# Mutational analysis of a helical minibinder against HisH

The target is the bacterial imidazole glycerol phosphate synthase subunit HisH: MTSVVVVDYGAGNTRSVRSALRRLSYESVLTSEPTAILDAEIVVLPGVGSARSAMDHLASTGAVTAIRERFSAQRPIVGICLGMQLALDRSEEDGGVEGLGLIPGVVRRLPGGRVPRLGWQLVTPVNEAFYFAHSYFAETACATGLSDEVTAIVESGSFIGVQFHPEKSGDAGLRLLEQCLTRA

The starting design is a minibinder of 66 residues: RLREKVEIMFELYAQALEELPEERADQIQRRLQAIDNKYKAVTPETYDEVEAELEALEKEVRADLQ

The predicted pose of the binder on its target:
């Protein structure tokens, strides 16, 4: 049985992520317990919401250390939207937030007047459209997929992160999410 | 104006994913993605069609959520 932990840091929308996992025949547990994070076969960092609130919650439960130890041990971690952004060194959101530091770089507010960036957008080189809903983006050398020159997919070591919401992107999203999970 | 309606539909879609049966949420996803594709390519000639499709979907989804 593949154990999947969806990390609980008070972010909304975890039901959609867990539903997508169930559709792919993965059972999951929603928890912030460090031992569960360290022991899981796959860890998923979900969510929507405030970077500051998420990092405060992760720190208060000891999850920050557990996630960092997991990454150092090359154990799989998948980040979705907010969860991908938390993996960077820091974020400009909320006046500045230190992140998990798994991926070098900074999360910045999208330039121009077109925030939030919403809807289905093409991601290269995958050449599929996925559902985006974000006002901040990752500036990092670890981008392996782009959407209109904005980071869409990052990969570094055992971490894979996506800016879009595969759990909201229909069949293409489910296929992408399965690929992320099986690379572990 | 059309952009605002699209934004409302994205909010309703997020709520639908949380509250509605999986099969219904899938139907909404497919329709909304199709409309979003038309919206991105909207012209003066297609504007009314896109607006009508958005309004129809919004009405259905609001009814589903009540």

The site on HisH combines a hydrophobic patch (Leu118, Trp120 and Tyr131), a loop running through Lys168 and Gly170, and a polar helix bearing Arg15, Ser16 and Arg23. The binder meets it with helices 1 and 2. All structures here are modeled, so every effect on binding is a prediction rather than a measurement. Each step mutates the template, meaning the best design so far, and is compared with it.

## Step 1: F10V+K40A

F10V+K40A is predicted to destabilize the complex severely. In the template, binder Phe10 on helix 1 lies against target Leu118, Gly119, Trp120 and Tyr131, while Lys40 on helix 2 hydrogen-bonds to the Trp120 backbone. The variant cannot be placed reliably. Valine probably covers less of the patch, and alanine cannot supply that hydrogen bond.

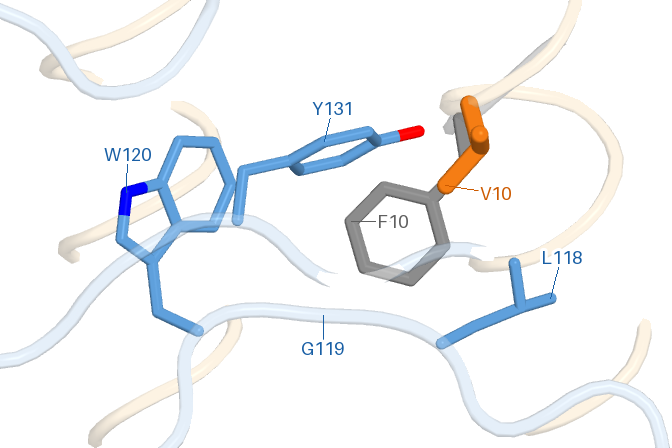
F10V overlaid on the template's pose, with the old side chain gray, the new one orange, and target Leu118, Gly119, Trp120 and Tyr131 blue. Here and below, any dashes link polar atoms that lie close in one sampled model; some don't hold up in repeat predictions, and the text doesn't count them.

## Step 2: E18Y+D26E

With E18Y+D26E, predicted binding is greatly reduced. Binder Glu18 had hydrogen-bonded to target Ser16 and, through backbone, to Arg15, while binder Asp26 formed a salt bridge with target Arg23. No dependable pose emerges. Tyrosine may be too bulky here, or the longer glutamate may misalign the bridge.

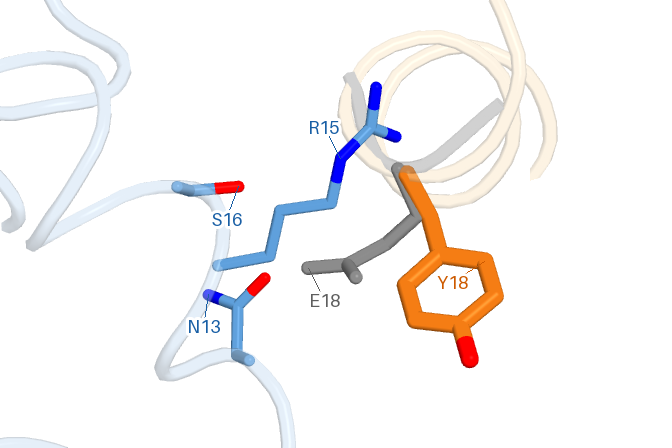
E18Y superposed on the template's pose, beside target Asn13, Arg15 and Ser16.

## Step 3: E18A+E22A

E18A+E22A scores far below the template. Binder Glu22, on helix 2, had rested against target Arg23 in a salt bridge, and Glu18 had engaged the same target helix. The new arrangement is uncertain, but removing both carboxylates plausibly weakens attraction to this arginine-bearing surface.

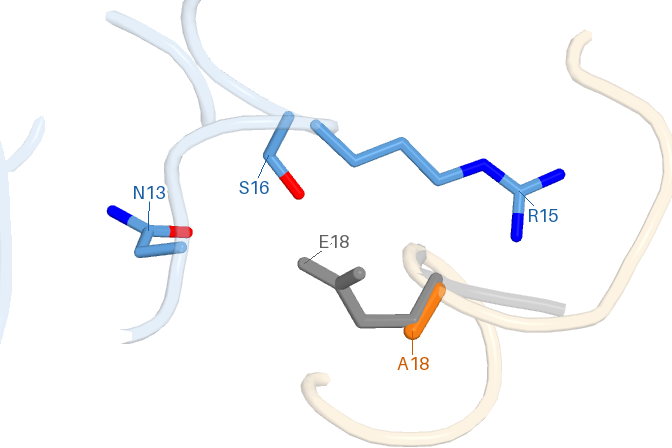
E18A with target Asn13, Arg15 and Ser16.

## Step 4: Y13W+L17W

Predicted affinity is much lower for Y13W+L17W. Binder Tyr13 had packed against target Trp120 and Tyr131 and hydrogen-bonded to the backbone of Lys168, a residue that binder Leu17 also touched. Tryptophan lacks tyrosine's hydroxyl, and large rings one helical turn apart may crowd the interface, although the model is too uncertain to confirm this.

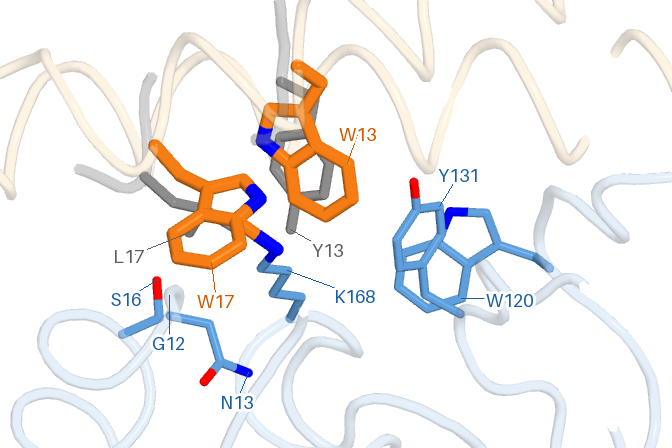
Y13W+L17W near target Ser16, Trp120, Tyr131 and Lys168.

## Step 5: A14F+E22R

A14F+E22R scores below the template. Binder Ala14 had only grazed target Lys168, and Glu22 had paired with target Arg23. With no trustworthy placement for the variant, the likely explanations are repulsion between arginines and too little room for phenylalanine.

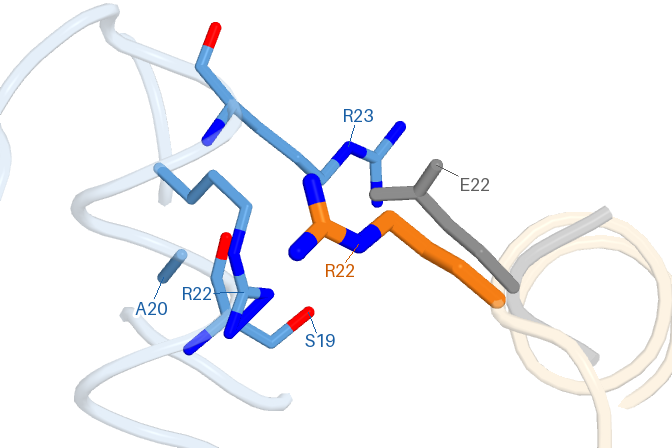
E22R overlaid on the template's pose, near target Ser19, Arg22 and Arg23.

## Step 6: R3Y+F10T

R3Y+F10T sharply reduces predicted binding. Binder Arg3 had made only glancing contact with target Arg114 and Pro116, so suspicion falls on the loss of Phe10 from the hydrophobic patch. Short, polar threonine seems a poor substitute, though the variant's contacts are unresolved.

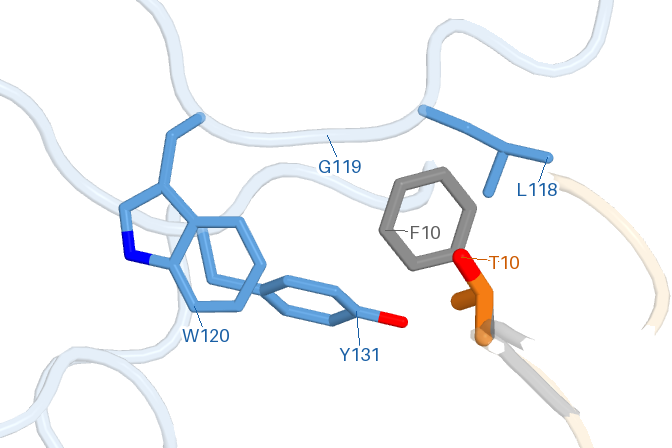
F10T superposed on the template's pose, against target Leu118, Trp120 and Tyr131.

## Step 7: A14S+E22D

A14S+E22D is predicted to stabilize the complex and becomes the template. Binder Ser14 hydrogen-bonds to target Lys168, which alanine scarcely reached, and binder Tyr13 now packs against that lysine too. Binder Asp22 trades the Arg23 salt bridge for a hydrogen bond to target Ser19. Serine adds a polar group with little bulk and aspartate preserves the charge, so either may contribute.

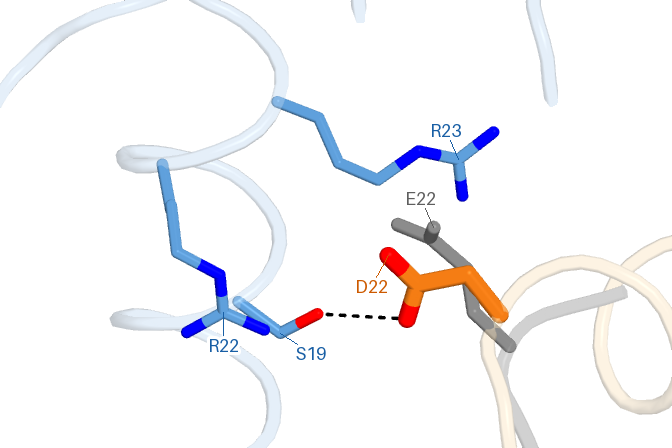
E22D with target Ser19, Arg22 and Arg23.

## Step 8: L17Q+Q33Y

For L17Q+Q33Y, predicted affinity falls steeply. Binder Leu17 had leaned on target Lys168, and Gln33, on helix 2, on target Trp120. No clear binding mode remains. Glutamine may suit the lysine's aliphatic stem less well than leucine does, or tyrosine may fit badly beside the tryptophan.

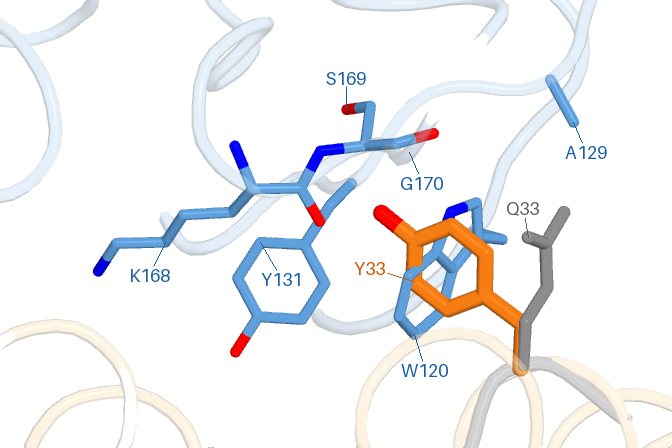
Q33Y overlaid on the template's pose, near target Trp120, Tyr131 and Lys168 to Gly170.

## Step 9: E18L+Q33M

E18L+Q33M is predicted to destabilize the complex markedly. In this template, binder Glu18 touches target Asn13 and Arg15 and hydrogen-bonds with Arg15 and Ser16, while Gln33 lies on target Trp120. Both replacements remove hydrogen-bonding groups, but the variant's position is too doubtful to show which matters.

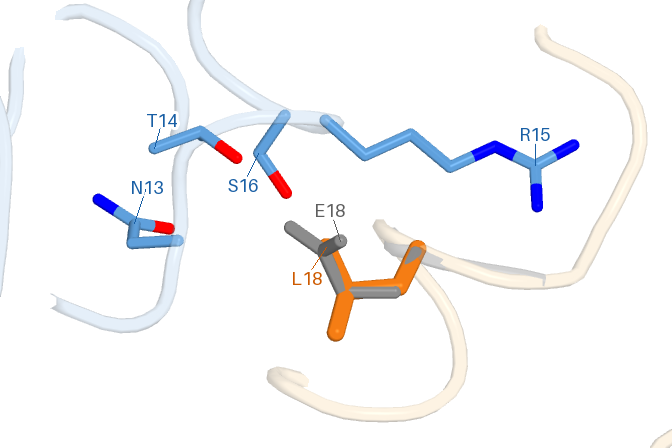
E18L superposed on the template's pose, beside target Asn13, Arg15 and Ser16.

## Step 10: S14V+L32Q

S14V+L32Q scores far below the template. Valine cannot reproduce the hydrogen bond from binder Ser14 to target Lys168, and glutamine puts an amide where binder Leu32 offered a nonpolar surface to target Trp120. Either could explain why no convincing complex is modeled.

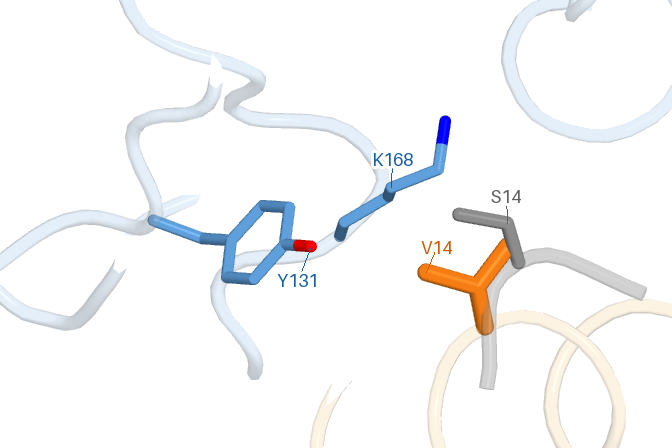
S14V with target Tyr131 and Lys168.

## Step 11: F10L+N37F

Predicted binding is improved by F10L+N37F, and both mutations are carried forward. Binder Leu10 keeps contact with target Leu118, Trp120 and Tyr131, giving up Gly119, which suggests that a ring is unnecessary here. Position 37, on helix 2, makes no consistent contact before or after.

Elsewhere, binder Asp22 switches from target Ser19 to a salt bridge with Arg23, Gln29 reaches target Ser169, and Glu18 loses its bond to the Ser16 backbone. The gain may partly reflect this resettling.

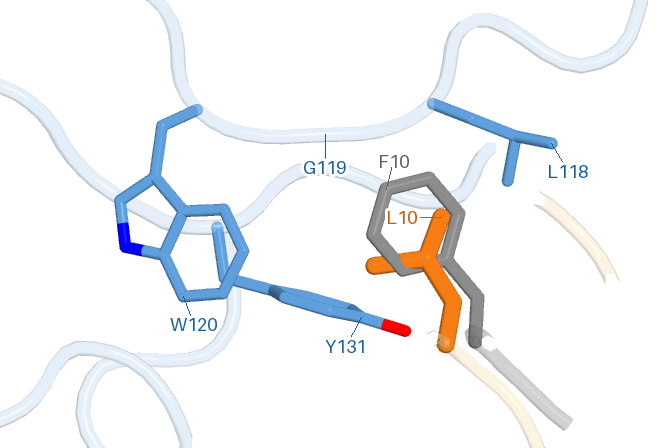
F10L against target Leu118, Gly119, Trp120 and Tyr131.

## Step 12: R1N+E55D

R1N+E55D scores above the template and replaces it. Neither the binder's first residue nor position 55, on helix 3, touches the target consistently in either design, and binder Lys40 loses its hydrogen bond to the target's Trp120 backbone. The contacts do not explain the improvement.

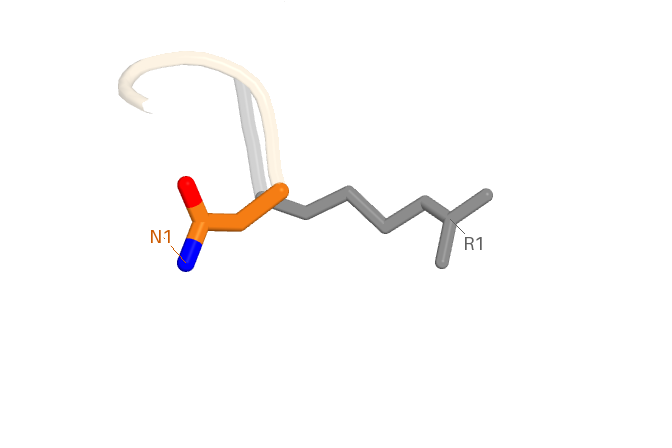
R1N, with no target residue near enough to be drawn.

## Step 13: R3E+E18D

R3E+E18D leaves predicted binding essentially unchanged, and the template stays. Binder Glu3 removes a positive charge near target Arg114 but finds no steady partner. Binder Asp18 still touches target Arg15, exchanging the salt bridge that Glu18 makes in this template for a hydrogen bond to Ser16. These effects may be small or may cancel.

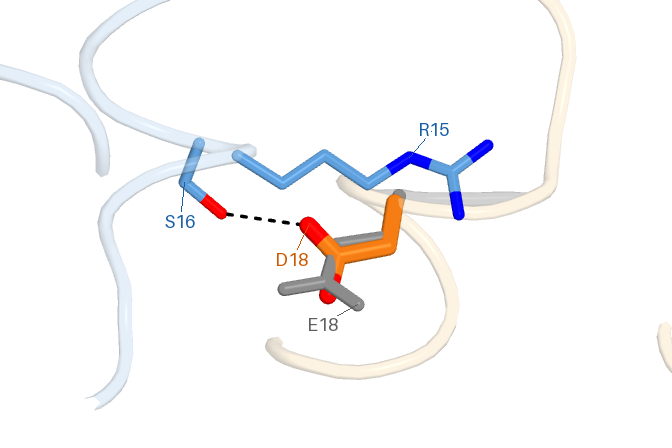
E18D with target Arg15 and Ser16.

## Step 14: Y13N+L17N

Y13N+L17N gives a much lower predicted affinity. Binder Asn13 and Asn17 hydrogen-bond to target Tyr131 and Lys168, respectively, but the larger residues' packing disappears, as does Tyr13's bond to the Lys168 backbone. The binder shifts, gaining some contacts while its Glu7, Leu10 and Ser14 lose theirs with target Leu118, Tyr131 and Lys168. Hydrogen bonds from small side chains apparently cannot replace the lost packing.

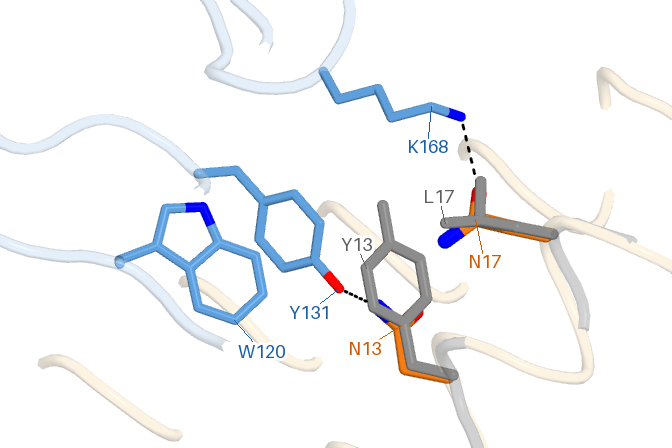
Y13N+L17N with the old binder overlaid on the new pose, beside target Trp120, Tyr131 and Lys168.

## Step 15: Q29N+F37D

Q29N+F37D is predicted to destabilize the complex. Binder Gln29 had spanned target Trp120, Ser169 and Gly170, whereas the shorter asparagine only hydrogen-bonds to the Lys168 backbone. Binder Phe37 touches Trp120 in the current template, and aspartate loses that contact. Reduced coverage of the tryptophan is a plausible cause, although binder Glu18 also loses its salt bridge.

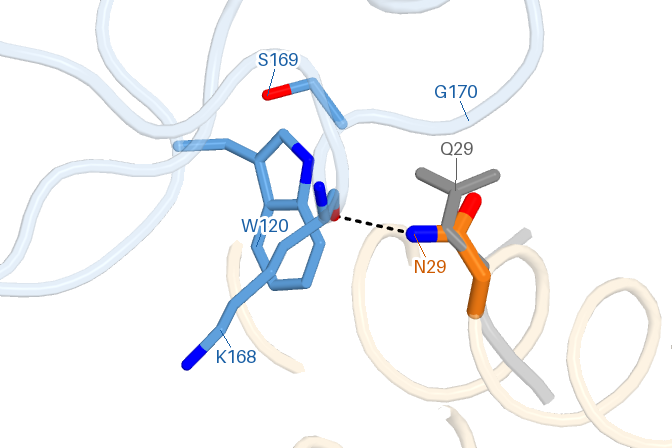
Q29N with target Trp120, Lys168, Ser169 and Gly170.

## Step 16: L10N+Q33R

With L10N+Q33R, predicted binding is reduced. Binder Asn10 touches target Leu118 and hydrogen-bonds to Tyr131 but lacks leucine's contact with Trp120. Binder Arg33 lies against Trp120, as glutamine did. A polar amide on the hydrophobic patch may be costly, as may the loss of binder Glu18's salt bridge and Gln29's contact with target Gly170.

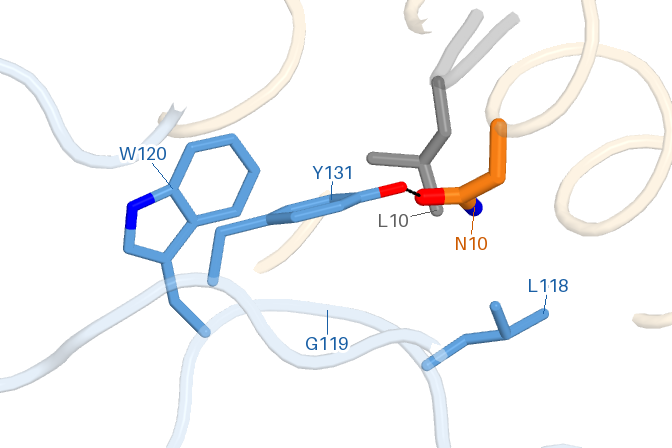
L10N against target Leu118, Gly119, Trp120 and Tyr131.

## Step 17: E7Q+E18P

E7Q+E18P scores about level with the template and is not retained. Binder Gln7 touches target Leu118 just as glutamate did. Binder Pro18 loses the salt bridge to target Arg15 but packs against it and makes a backbone hydrogen bond. Neighboring binder Glu19 takes over the bridge, which may compensate.

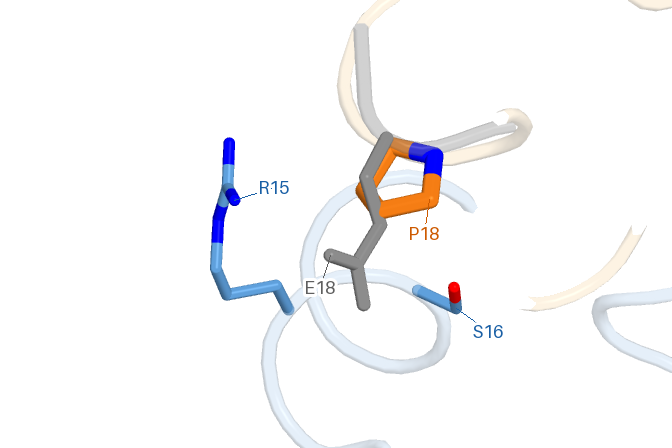
E18P with target Arg15 and Ser16.

## The resulting design

The best design carries R1N+F10L+A14S+E22D+N37F+E55D. It scores far above the starting design, and its interface is modeled with confidence.

Its sequence is: NLREKVEIMLELYSQALEELPDERADQIQRRLQAIDFKYKAVTPETYDEVEAELDALEKEVRADLQ

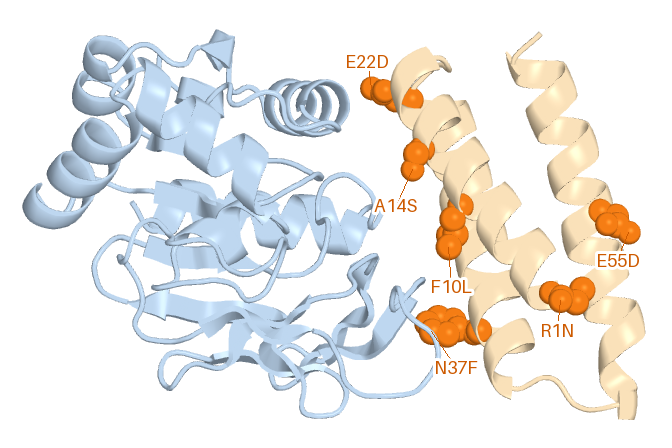
The final complex, with the target pale blue, the binder pale orange, and side chains that differ from the start as orange spheres.

## What HisH asks of a binder

Because mutations come in pairs, preferences at single positions are inferences. The predictions chiefly favor broad packing around target Trp120 and Tyr131. On binder helix 1, this means leucine or phenylalanine at position 10 and tyrosine at 13. On helix 2, Gln29, Leu32, Gln33 and Phe37 lie against the tryptophan, while Asp36 and Lys40 hydrogen-bond to the target backbone at Trp120 and Leu118. Target Lys168 appears best served by a small hydrogen-bonding residue at binder position 14 and leucine at 17.

Opposite target Arg23, the models favor aspartates at binder positions 22 and 26. Near target Arg15, position 18 accepts glutamate, aspartate or, with Glu19 supplying the salt bridge, proline, whereas variants with alanine, leucine or tyrosine there fare poorly. The predictions also argue against β-branched or polar residues at binder position 10, larger nonpolar residues at 14, tryptophans or asparagines at 13 and 17, and loss of the negative charge at 22.